# Antibody mutations against an Actinomyces TetR family regulator

The target is a TetR family transcriptional regulator from Actinomyces.

Target sequence: MERDEIIESIVSEYDLEAGFIGQLRMRRFDRAGARRISDAIRRISPEGDVFDIRMARHLYAIPILAYWQRERLPSGEQCDLDEFVDRLFEVCVHALGAP

Starting antibody Fv, with heavy (HC) and light (LC) chains each numbered sequentially: VH: EVKLHQSGAELVNPGASVKISCKAPGYTSDDSWMEWVKQRPGHGLEWIGEIHIDDGYTNYNEKFKDKATFTADTSSNTAYMQLSSLTSDDSAVYYCAKDDLQYWGQGTTVTVSS VL: DIELTQSPSSMYASLGERVTITCKASQDVGNYVNWFQQKPGKSPKTLIYHANKLKDGVPSRFSGSGSGQDYSLIISSLEFEDMGIYYCLQLKYSPVTFGGGTKLELK

Structure prediction before any mutation:
């Protein structure tokens, strides 16, 4: 249940108008969306060595898709995107846990 | 209920620095971001930026990136804002806020003397 | 930066009157709009968040509406304690920006 809700929240971010990824394709850095994604990923709780592969796919896809849009953003928002990608890396390390 | 407590008023000389604290309760919000806002007397409000208390990540309004520096102490759930190279334009009331600017501190008045 | 234009900049209203304050954003802000009240010498008090959600402890005579670029704060029946300055803010895009305020005075 909780993992499905997190995944549904993240999937909504691909929406062309309302989602963070969609906004990037429209050349806008969506501050609220960036925070929704970071907060959703922070809610991930690995159960021992088990991690949901659907989560893993989003964790690696989002920073790649976001970074592909970087050159299309206004220069001020390029810095915002860089900070988002850096933060997302740290959140992903937290979500995956230590070996 | 979220209650934000800010440090007291400051009277400082031009060119000096000041550090304002904002303490949040540890358990009442899932949002770890602390926002900082400037209000000059009889003037509008300006967002200075934000810090994530747990991670230390910051986002600054470009206008304030050379004026303000955010830090945080995770163990005390306290955020700090340092204002540097103070001038009369820095005389204002400074607020912290949480939960997407839904809960506001009481404000800290900074007065830069001549 | 997203500009928020509040209208009117000031107004007089009578007790019991329905009051509407508007906030127009220069771009679609996706309901990421808060409304707050500030009285002289006091900190802001949030009334409405996410365009139309009433904050706990705020009287039900306050409501918010709107979407896209156009948002409104409504006071269904003005009370004496409602005098003060009302602001909108948007938090979808960085930097967070504020409206210029609407001063509400008793007629």
């Amino acid at each position: 249940m909780e993992r499905d809700e997190i995944i549904e929240s993240i999937v909504s971010e691909y929406d062309l108008e309302a989602g963070f990824i969609g906004q990037l394709r429209m050349r806008r850095f969506d501050r609220a969306g960036a925070r929704r994604i970071s907060d959703a990923i922070r809610r991930i709780s690995p159960e021992g060595d088990v991690f949901d592969i659907r989560m893993a796919r989003h964790l690696y896809a989002i920073p790649i898709l976001a970074y592909w849009q970087r050159e299309r953003l206004p220069s001020g928002e390029q810095c915002d995107l860089d900070e988002f990608v850096d933060r997302l890396f740290e959140v992903c390390v937290h979500a995956l846990g230590a070996p | 209920e979220v209650k934000l407590h800010q440090s007291g008023a400051e009277l400082v000389n031009p060119g000096a620095s000041v550090k304002i604290s904002c303490k949040a309760p540890g358990y009442t919000s899932d949002d770890s971001w602390m926002e900082w806002v400037k209000q000059r007397p009889g003037h509008g409000l300006e967002w200075i930026g934000e810090i994530h208390i747990d991670d230390g990540y910051t986002n600054y309004n470009e206008k304030f990136k050379d004026k303000a520096t955010f830090t945080a102490d995770t163990s005390s759930n306290t955020a700090y804002m340092q204002l540097s190279s103070l001038t009369s334009d820095d005389s204002a009331v400074y607020y912290c806020a949480k939960d997407d600017l839904q809960y506001w501190g009481q404000g800290t008045t900074v007065t830069v003397s001549s | 930066d997203i500009e928020l234009t509040q209208s009117p900049s000031s107004m007089y209203a009578s007790l019991g009157e329905r009051v509407t304050i508007t906030c127009k954003a220069s771009q679609d802000v996706g309901n990421y709009v808060n409304w707050f009240q500030q009285k002289p010498g006091k900190s802001p008090k949030t009334l409405i968040y996410h365009a139309n959600k009433l904050k706990d402890g705020v009287p039900s005579r306050f409501s918010g509406s709107g979407s896209g670029q156009d948002y409104s704060l409504i006071i269904s029946s003005l009370e004496f304690e409602d005098m003060g300055i009302y602001y909108c803010l948007q938090l979808k895009y960085s930097p967070v920006t504020f409206g210029g305020g609407t001063k509400l005075e008793l007629k």

Every structure and binding outcome here is computed rather than measured.

## HC p.Trp33Tyr + LC p.Lys92Ser

HC Trp33 rests against target Arg35 and Arg87. LC Lys92 forms a salt bridge with target Asp30, hydrogen-bonds backbone to backbone with Arg31 and Ala32, and sits near the like-charged Arg36. How would you rate this pair of mutations?

Prediction: Very harmful, most likely, compared with the starting design, which is the first reference. No reliable binding pose emerges. The smaller ring may cover the arginines less well, and serine cannot form the salt bridge, but the effects cannot be separated.

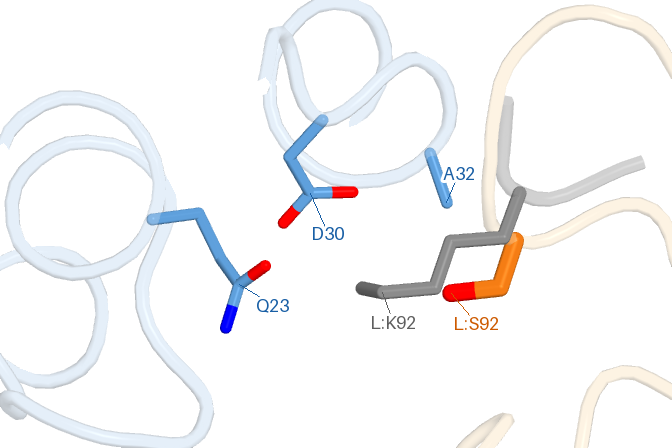
LC p.Lys92Ser near target Gln23, Asp30 and Ala32, with the old side chain gray, the new one orange and target residues blue. Throughout, dashed lines are the polar contacts of just the one model drawn; a bond that most other predictions lack is treated as absent in the text.

## LC p.Leu91Arg

LC Leu91, in CDR-L3, hydrogen-bonds to target Arg31 through its backbone. Would skipping this variant mean missing a better binder?

Prediction: No, it should bind about the same, and the reference stands. Arginine keeps the hydrogen bond, probably because that contact asks little of the side chain.

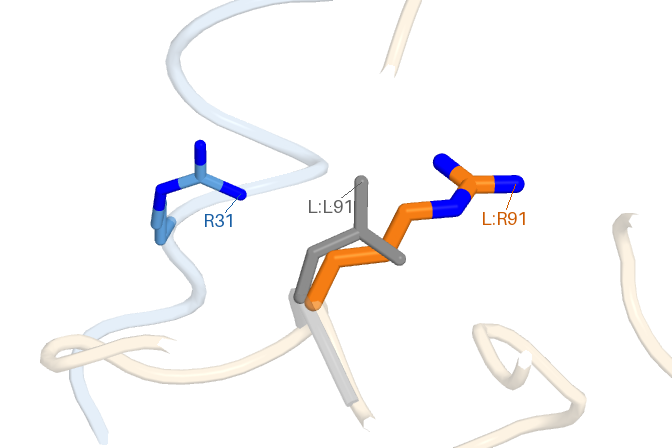
LC p.Leu91Arg beside target Arg31.

## LC p.Tyr32Asn + LC p.Lys92Phe

LC Tyr32 lies against target Ala32 and hydrogen-bonds to Arg36, while LC Lys92 pairs with target Asp30. In which direction do these mutations push binding?

Prediction: Downward, with no dependable pose, so neither is kept. Asparagine lacks tyrosine's reach and broad ring, and phenylalanine offers Asp30 no charge. Either loss could be responsible.

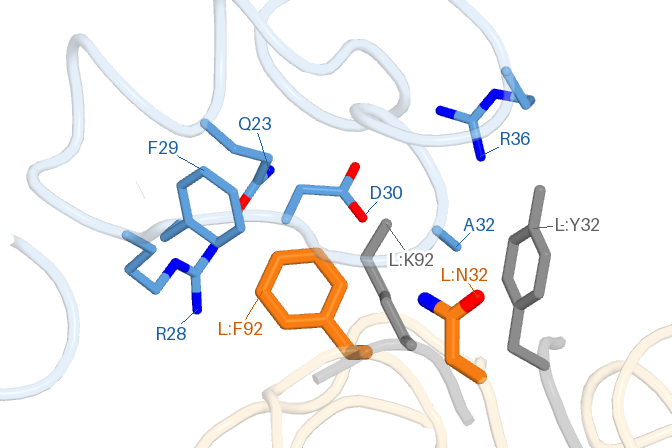
LC p.Tyr32Asn + LC p.Lys92Phe with target Gln23, Arg28, Phe29, Asp30, Ala32 and Arg36.

## HC p.Tyr57Phe + LC p.Tyr93Lys

HC Tyr57, in CDR-H2, leans on target Arg87 and Glu90. LC Tyr93 lies along the target loop of Arg28, Phe29 and Asp30 and hydrogen-bonds to Gln23. Does this variant bind better or worse than the reference?

Prediction: Worse; modelled binding drops, the pose is uncertain, and the reference stays. Phenylalanine removes only a hydroxyl, whereas lysine replaces a flat ring with a flexible positive chain near target Arg28. Lysine is the likelier cause, though this pair alone cannot show it.

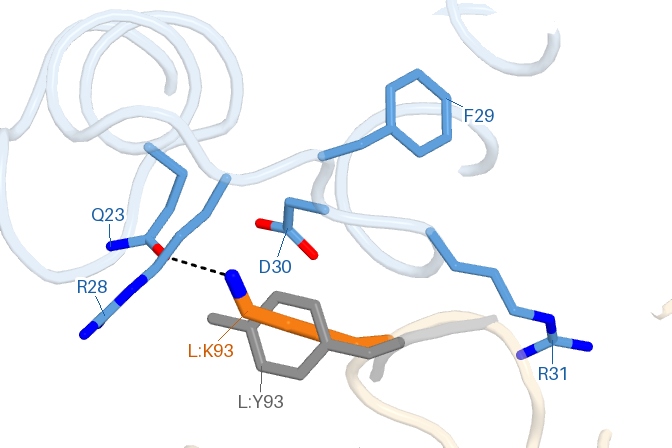
LC p.Tyr93Lys with target Gln23, Arg28, Phe29, Asp30 and Arg31.

## HC p.Trp33Glu

HC Trp33, in CDR-H1, sets its large ring against target Arg35 and Arg87. How does glutamate here affect the thermodynamic favourability of binding?

Prediction: It is expected to go down, and the mutation is discarded. The model finds no convincing pose. An acid might seem a natural partner for arginine, but target Arg35 already pairs with HC Asp31, Glu35, Glu50 and Asp100. Another acid may crowd that cluster while giving up the aromatic surface.

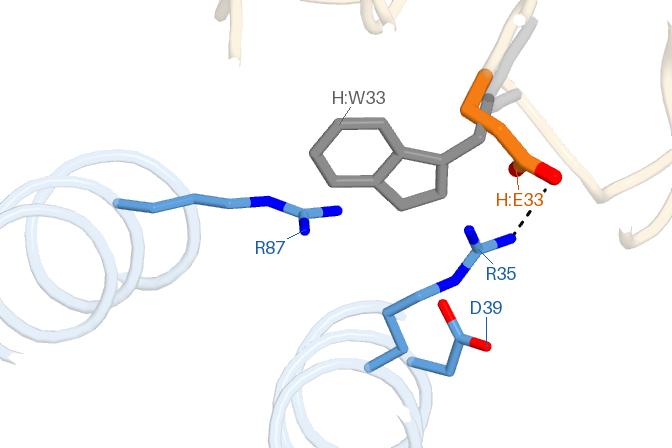
HC p.Trp33Glu near target Arg35, Asp39 and Arg87.

## HC p.Tyr57Phe

HC Tyr57, which touches target Arg87 and Glu90, now loses its hydroxyl with no accompanying mutation. What would you expect against the target?

Prediction: Expect roughly unchanged binding, so the reference keeps tyrosine. Phenylalanine retains both contacts, suggesting that the hydroxyl adds little in this design. It also points to LC p.Tyr93Lys as the main cause of the earlier paired decline.

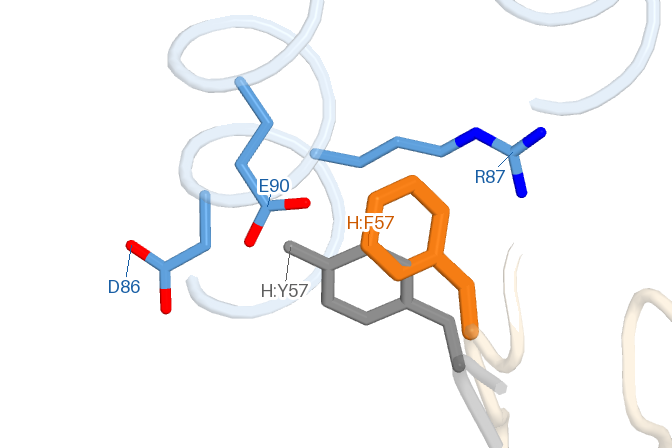
HC p.Tyr57Phe beside target Asp86, Arg87 and Glu90.

## HC p.Tyr57Met

The ring of HC Tyr57, lying against target Arg87 and Glu90, gives way to a flexible, nonpolar chain. How would you rate this mutation?

Prediction: Neutral, most likely, and it is not carried forward. Methionine touches Arg87 but loses Glu90. Elsewhere, HC Trp33 gains a hydrogen bond to target Asp39, and HC Lys65 a salt bridge to target Glu83. These may offset the loss, or the position may simply not need a ring.

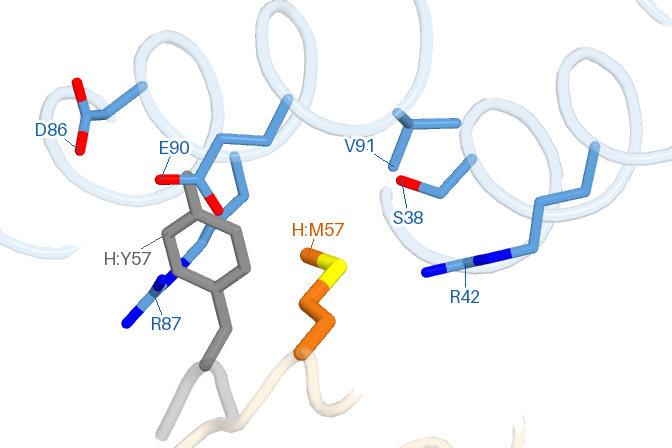
HC p.Tyr57Met among target Ser38, Arg42, Asp86, Arg87, Glu90 and Val91.

## HC p.Tyr57Trp + LC p.Lys92Tyr

HC Tyr57 contacts target Arg87 and Glu90, and LC Lys92 makes its salt bridge to target Asp30. Would leaving this variant off the panel mean missing a better binder?

Prediction: No, drop it; computed binding declines and no trustworthy pose is found. Tryptophan may be too bulky. However, every variant so far that removes the charge at LC 92 fares worse, which suggests the salt bridge matters, although each carries a second mutation.

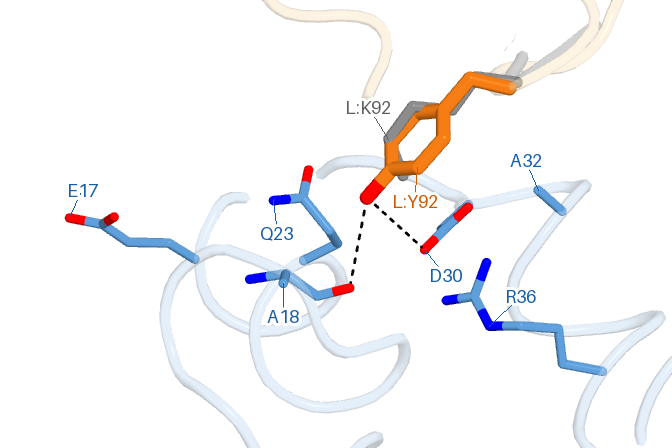
LC p.Lys92Tyr with target Glu17, Ala18, Gln23, Asp30, Ala32 and Arg36.

## LC p.Ser94Trp

LC Ser94, in CDR-L3, sits against target Arg31. Which way does tryptophan push binding?

Prediction: Sharply downward, so serine stays. The complex cannot be placed with confidence. Target Arg31 is already surrounded by LC Leu91 and Val96 and by salt bridges from HC Glu35 and Glu50, so a large ring probably has no room.

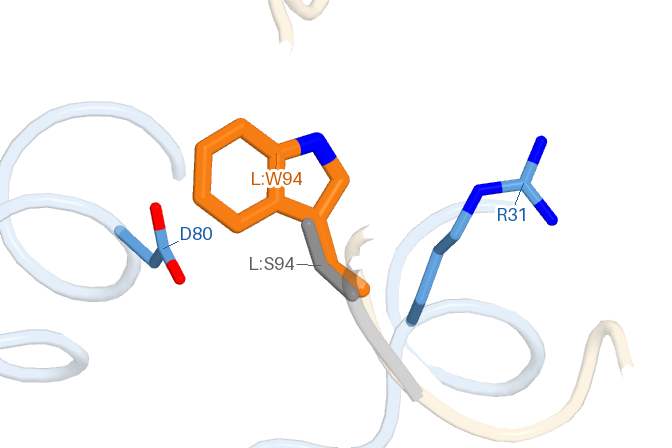
LC p.Ser94Trp near target Arg31 and Asp80.

## LC p.Lys92Arg

LC Lys92 pairs with target Asp30, bonds to the backbone of Arg31 and Ala32, and lies close to Arg36. Does the arginine variant bind better or worse than the reference?

Prediction: Better; modelled binding improves, and this variant becomes the reference. Arginine preserves those contacts, still near Arg36, while adding hydrogen bonds to the backbone of target Glu17 and Ala18 and contact with Gln23. Its longer side chain and branched guanidinium group probably let it reach this second loop while holding Asp30.

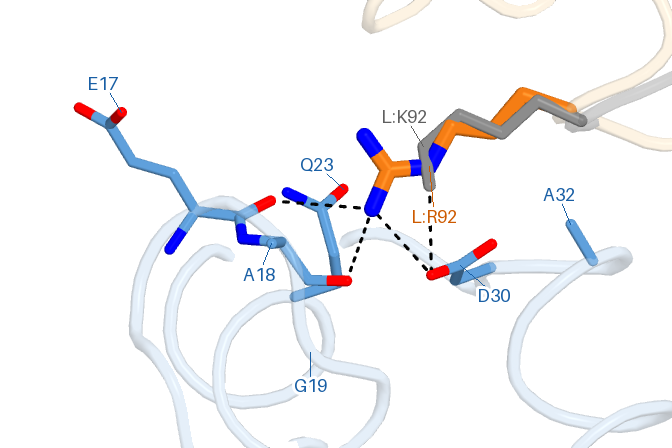
LC p.Lys92Arg with target Glu17, Ala18, Gly19, Gln23, Asp30 and Ala32.

## HC p.Ser32Pro + LC p.Val33Leu

Neither HC Ser32, in CDR-H1, nor LC Val33, in CDR-L1, makes lasting contact with the target. How do these mutations affect the favourability of binding?

Prediction: It is expected to rise greatly, and both mutations join the reference. Proline only grazes target Asp39 and leucine has no consistent contact, so direct interactions do not explain the gain. Proline might stiffen the loop carrying HC Trp33, and leucine might improve support beneath LC Tyr32, but neither is tested alone.

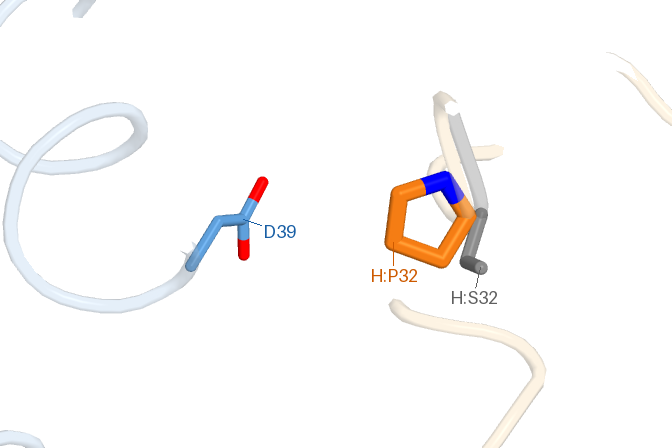
HC p.Ser32Pro near target Asp39.

## HC p.Asp55Trp

HC Asp55, in CDR-H2, nestles against target Arg42 and forms salt bridges with both Arg42 and Arg87. What would you expect from tryptophan here?

Prediction: Expect much weaker binding, leaving the reference as it is. No credible pose results. A compact carboxylate can link these helical arginines, whereas tryptophan removes the charge and probably crowds the site.

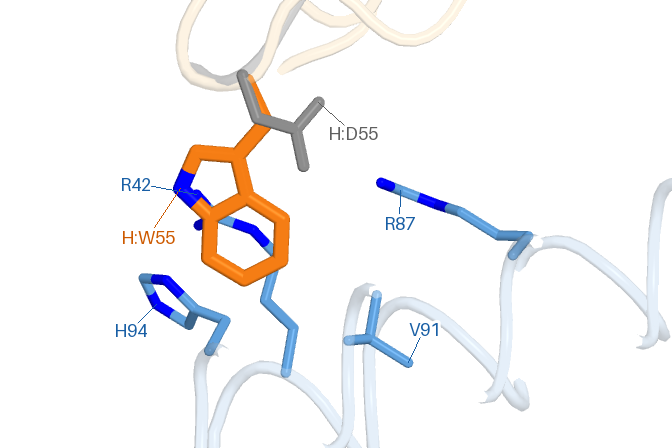
HC p.Asp55Trp, laid onto the earlier design's pose, with target Arg42, Arg87, Val91 and His94.

## LC p.Tyr93Gln

In the current reference, LC Tyr93 hydrogen-bonds to target Gln23 and Arg28 and covers the loop from Arg28 to Asp30. How would you rate glutamine in its place?

Prediction: Very harmful, most likely, so tyrosine is retained. Glutamine only brushes target Arg28, Phe29, Arg31 and Glu77. Nearby, LC Asp28 loses its hydrogen bond to target Arg28, and LC Arg92 loses its bond to Ala18 and its closeness to Arg36. Together with the lysine variant, this suggests that polarity cannot replace the ring, which may also steady neighbouring contacts.

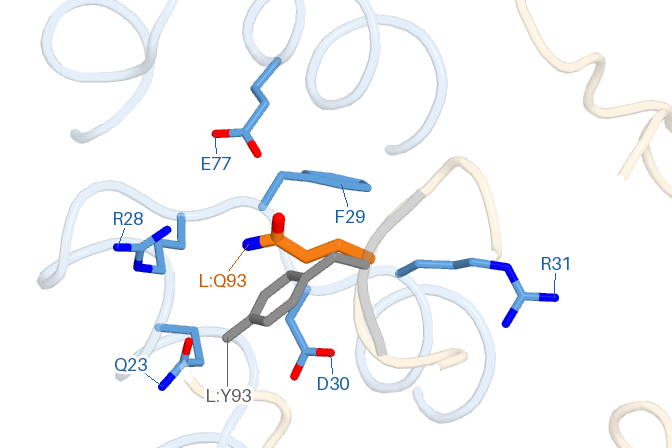
LC p.Tyr93Gln with target Gln23, Arg28, Phe29, Asp30, Arg31 and Glu77.

## LC p.Leu91Gly

LC Leu91 meets target Arg31 through a backbone hydrogen bond, and this mutation removes its side chain entirely. Would passing over the variant mean missing a better binder?

Prediction: No, it should bind about as well, and leucine remains. The hydrogen bond survives, although LC Val96 loses contact with Arg31. With both arginine and glycine tolerated, the backbone appears to do the work here.

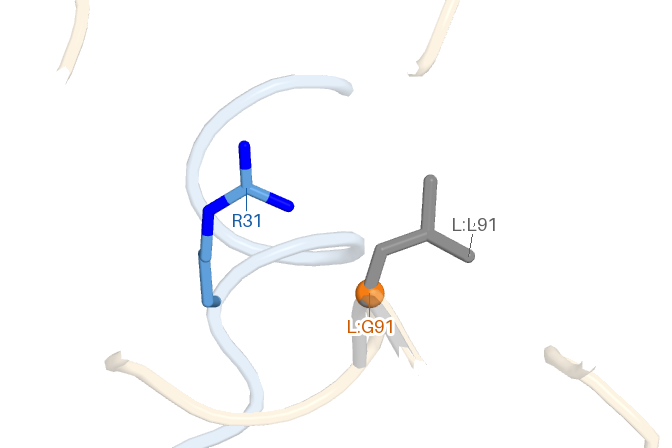
LC p.Leu91Gly beside target Arg31.

## HC p.Glu50Tyr

HC Glu50, in CDR-H2, forms salt bridges with target Arg31 and Arg35. In which direction does tyrosine push binding?

Prediction: Steeply downward, with no well-defined pose, so glutamate stays. These arginines lie a helical turn apart, where one carboxylate can engage both. Tyrosine probably leaves their charge less well balanced while forcing bulk into the centre of the interface.

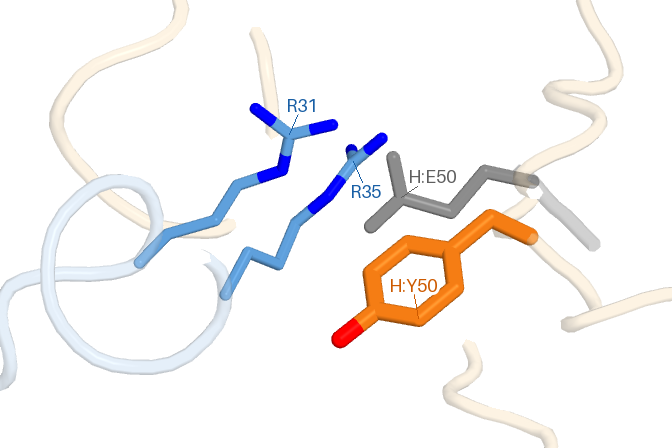
HC p.Glu50Tyr with target Arg31 and Arg35.

## HC p.Tyr57Phe + LC p.Asp28Thr

HC Tyr57 now hydrogen-bonds to the backbone of target Glu83 and rests on Arg87. The backbone of LC Asp28 hydrogen-bonds to target Arg28. Does this variant bind better or worse than the reference?

Prediction: Worse; computed binding falls, and neither mutation is kept. Phenylalanine still touches Arg87 but loses Glu83, and threonine makes no stable target contact. HC Asp31 also moves out of range of the like-charged target Asp39. Phenylalanine was neutral earlier, but that reference lacked the Glu83 bond, so either mutation could contribute.

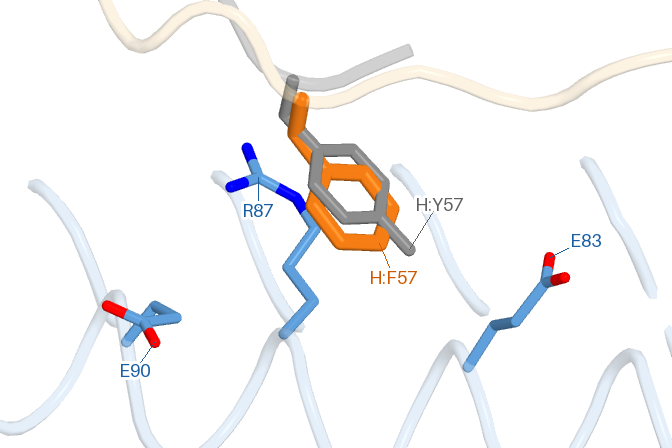
HC p.Tyr57Phe with target Glu83, Arg87 and Glu90.

## The resulting design

The best design carries HC p.Ser32Pro + LC p.Val33Leu + LC p.Lys92Arg. It is predicted to bind far better than the start, with moderate confidence in the modelled interface.

Final sequence: VH: EVKLHQSGAELVNPGASVKISCKAPGYTSDDPWMEWVKQRPGHGLEWIGEIHIDDGYTNYNEKFKDKATFTADTSSNTAYMQLSSLTSDDSAVYYCAKDDLQYWGQGTTVTVSS VL: DIELTQSPSSMYASLGERVTITCKASQDVGNYLNWFQQKPGKSPKTLIYHANKLKDGVPSRFSGSGSGQDYSLIISSLEFEDMGIYYCLQLRYSPVTFGGGTKLELK

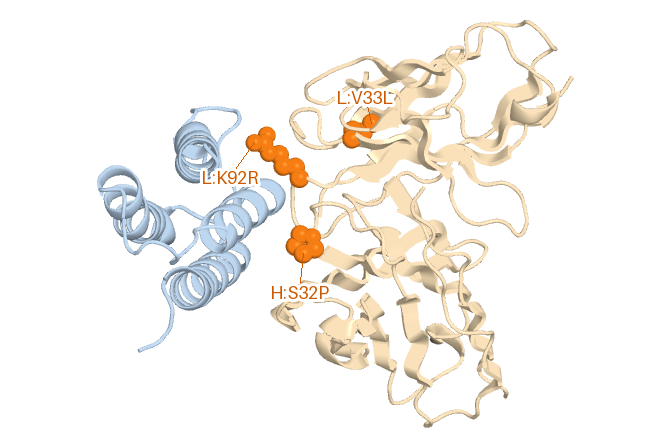
The whole final complex, with the target pale blue, the binder pale orange and side chains that differ from the start as orange spheres.

## What this target wants from a binder

The predictions favour acids facing the target's helical arginines: HC Glu50 at Arg31 and Arg35, and HC Asp55 at Arg42 and Arg87. HC Asp31, Glu35 and Asp100 add salt bridges but are untested. HC 33 favours tryptophan, lying against target Arg35 and hydrogen-bonding to Asp39.

At the target's loops, the predictions favour arginine at LC 92, linking Asp30 with the Glu17 and Ala18 backbone, and tyrosine at LC 93, covering Arg28 to Asp30. The small serine at LC 94 suits the space beside target Arg31. HC Pro32 and LC Leu33 are favoured as a pair, despite little direct contact. LC 91 is permissive, and HC 57 accepts phenylalanine or methionine in the starting design.

The predictions argue against replacing HC Glu50 or Asp55 with aromatics, putting an acid at HC 33, giving up the ring at LC 93 or placing tryptophan at LC 94. Removing the positive charge at LC 92 also looks unfavourable, though that evidence comes only from paired mutations.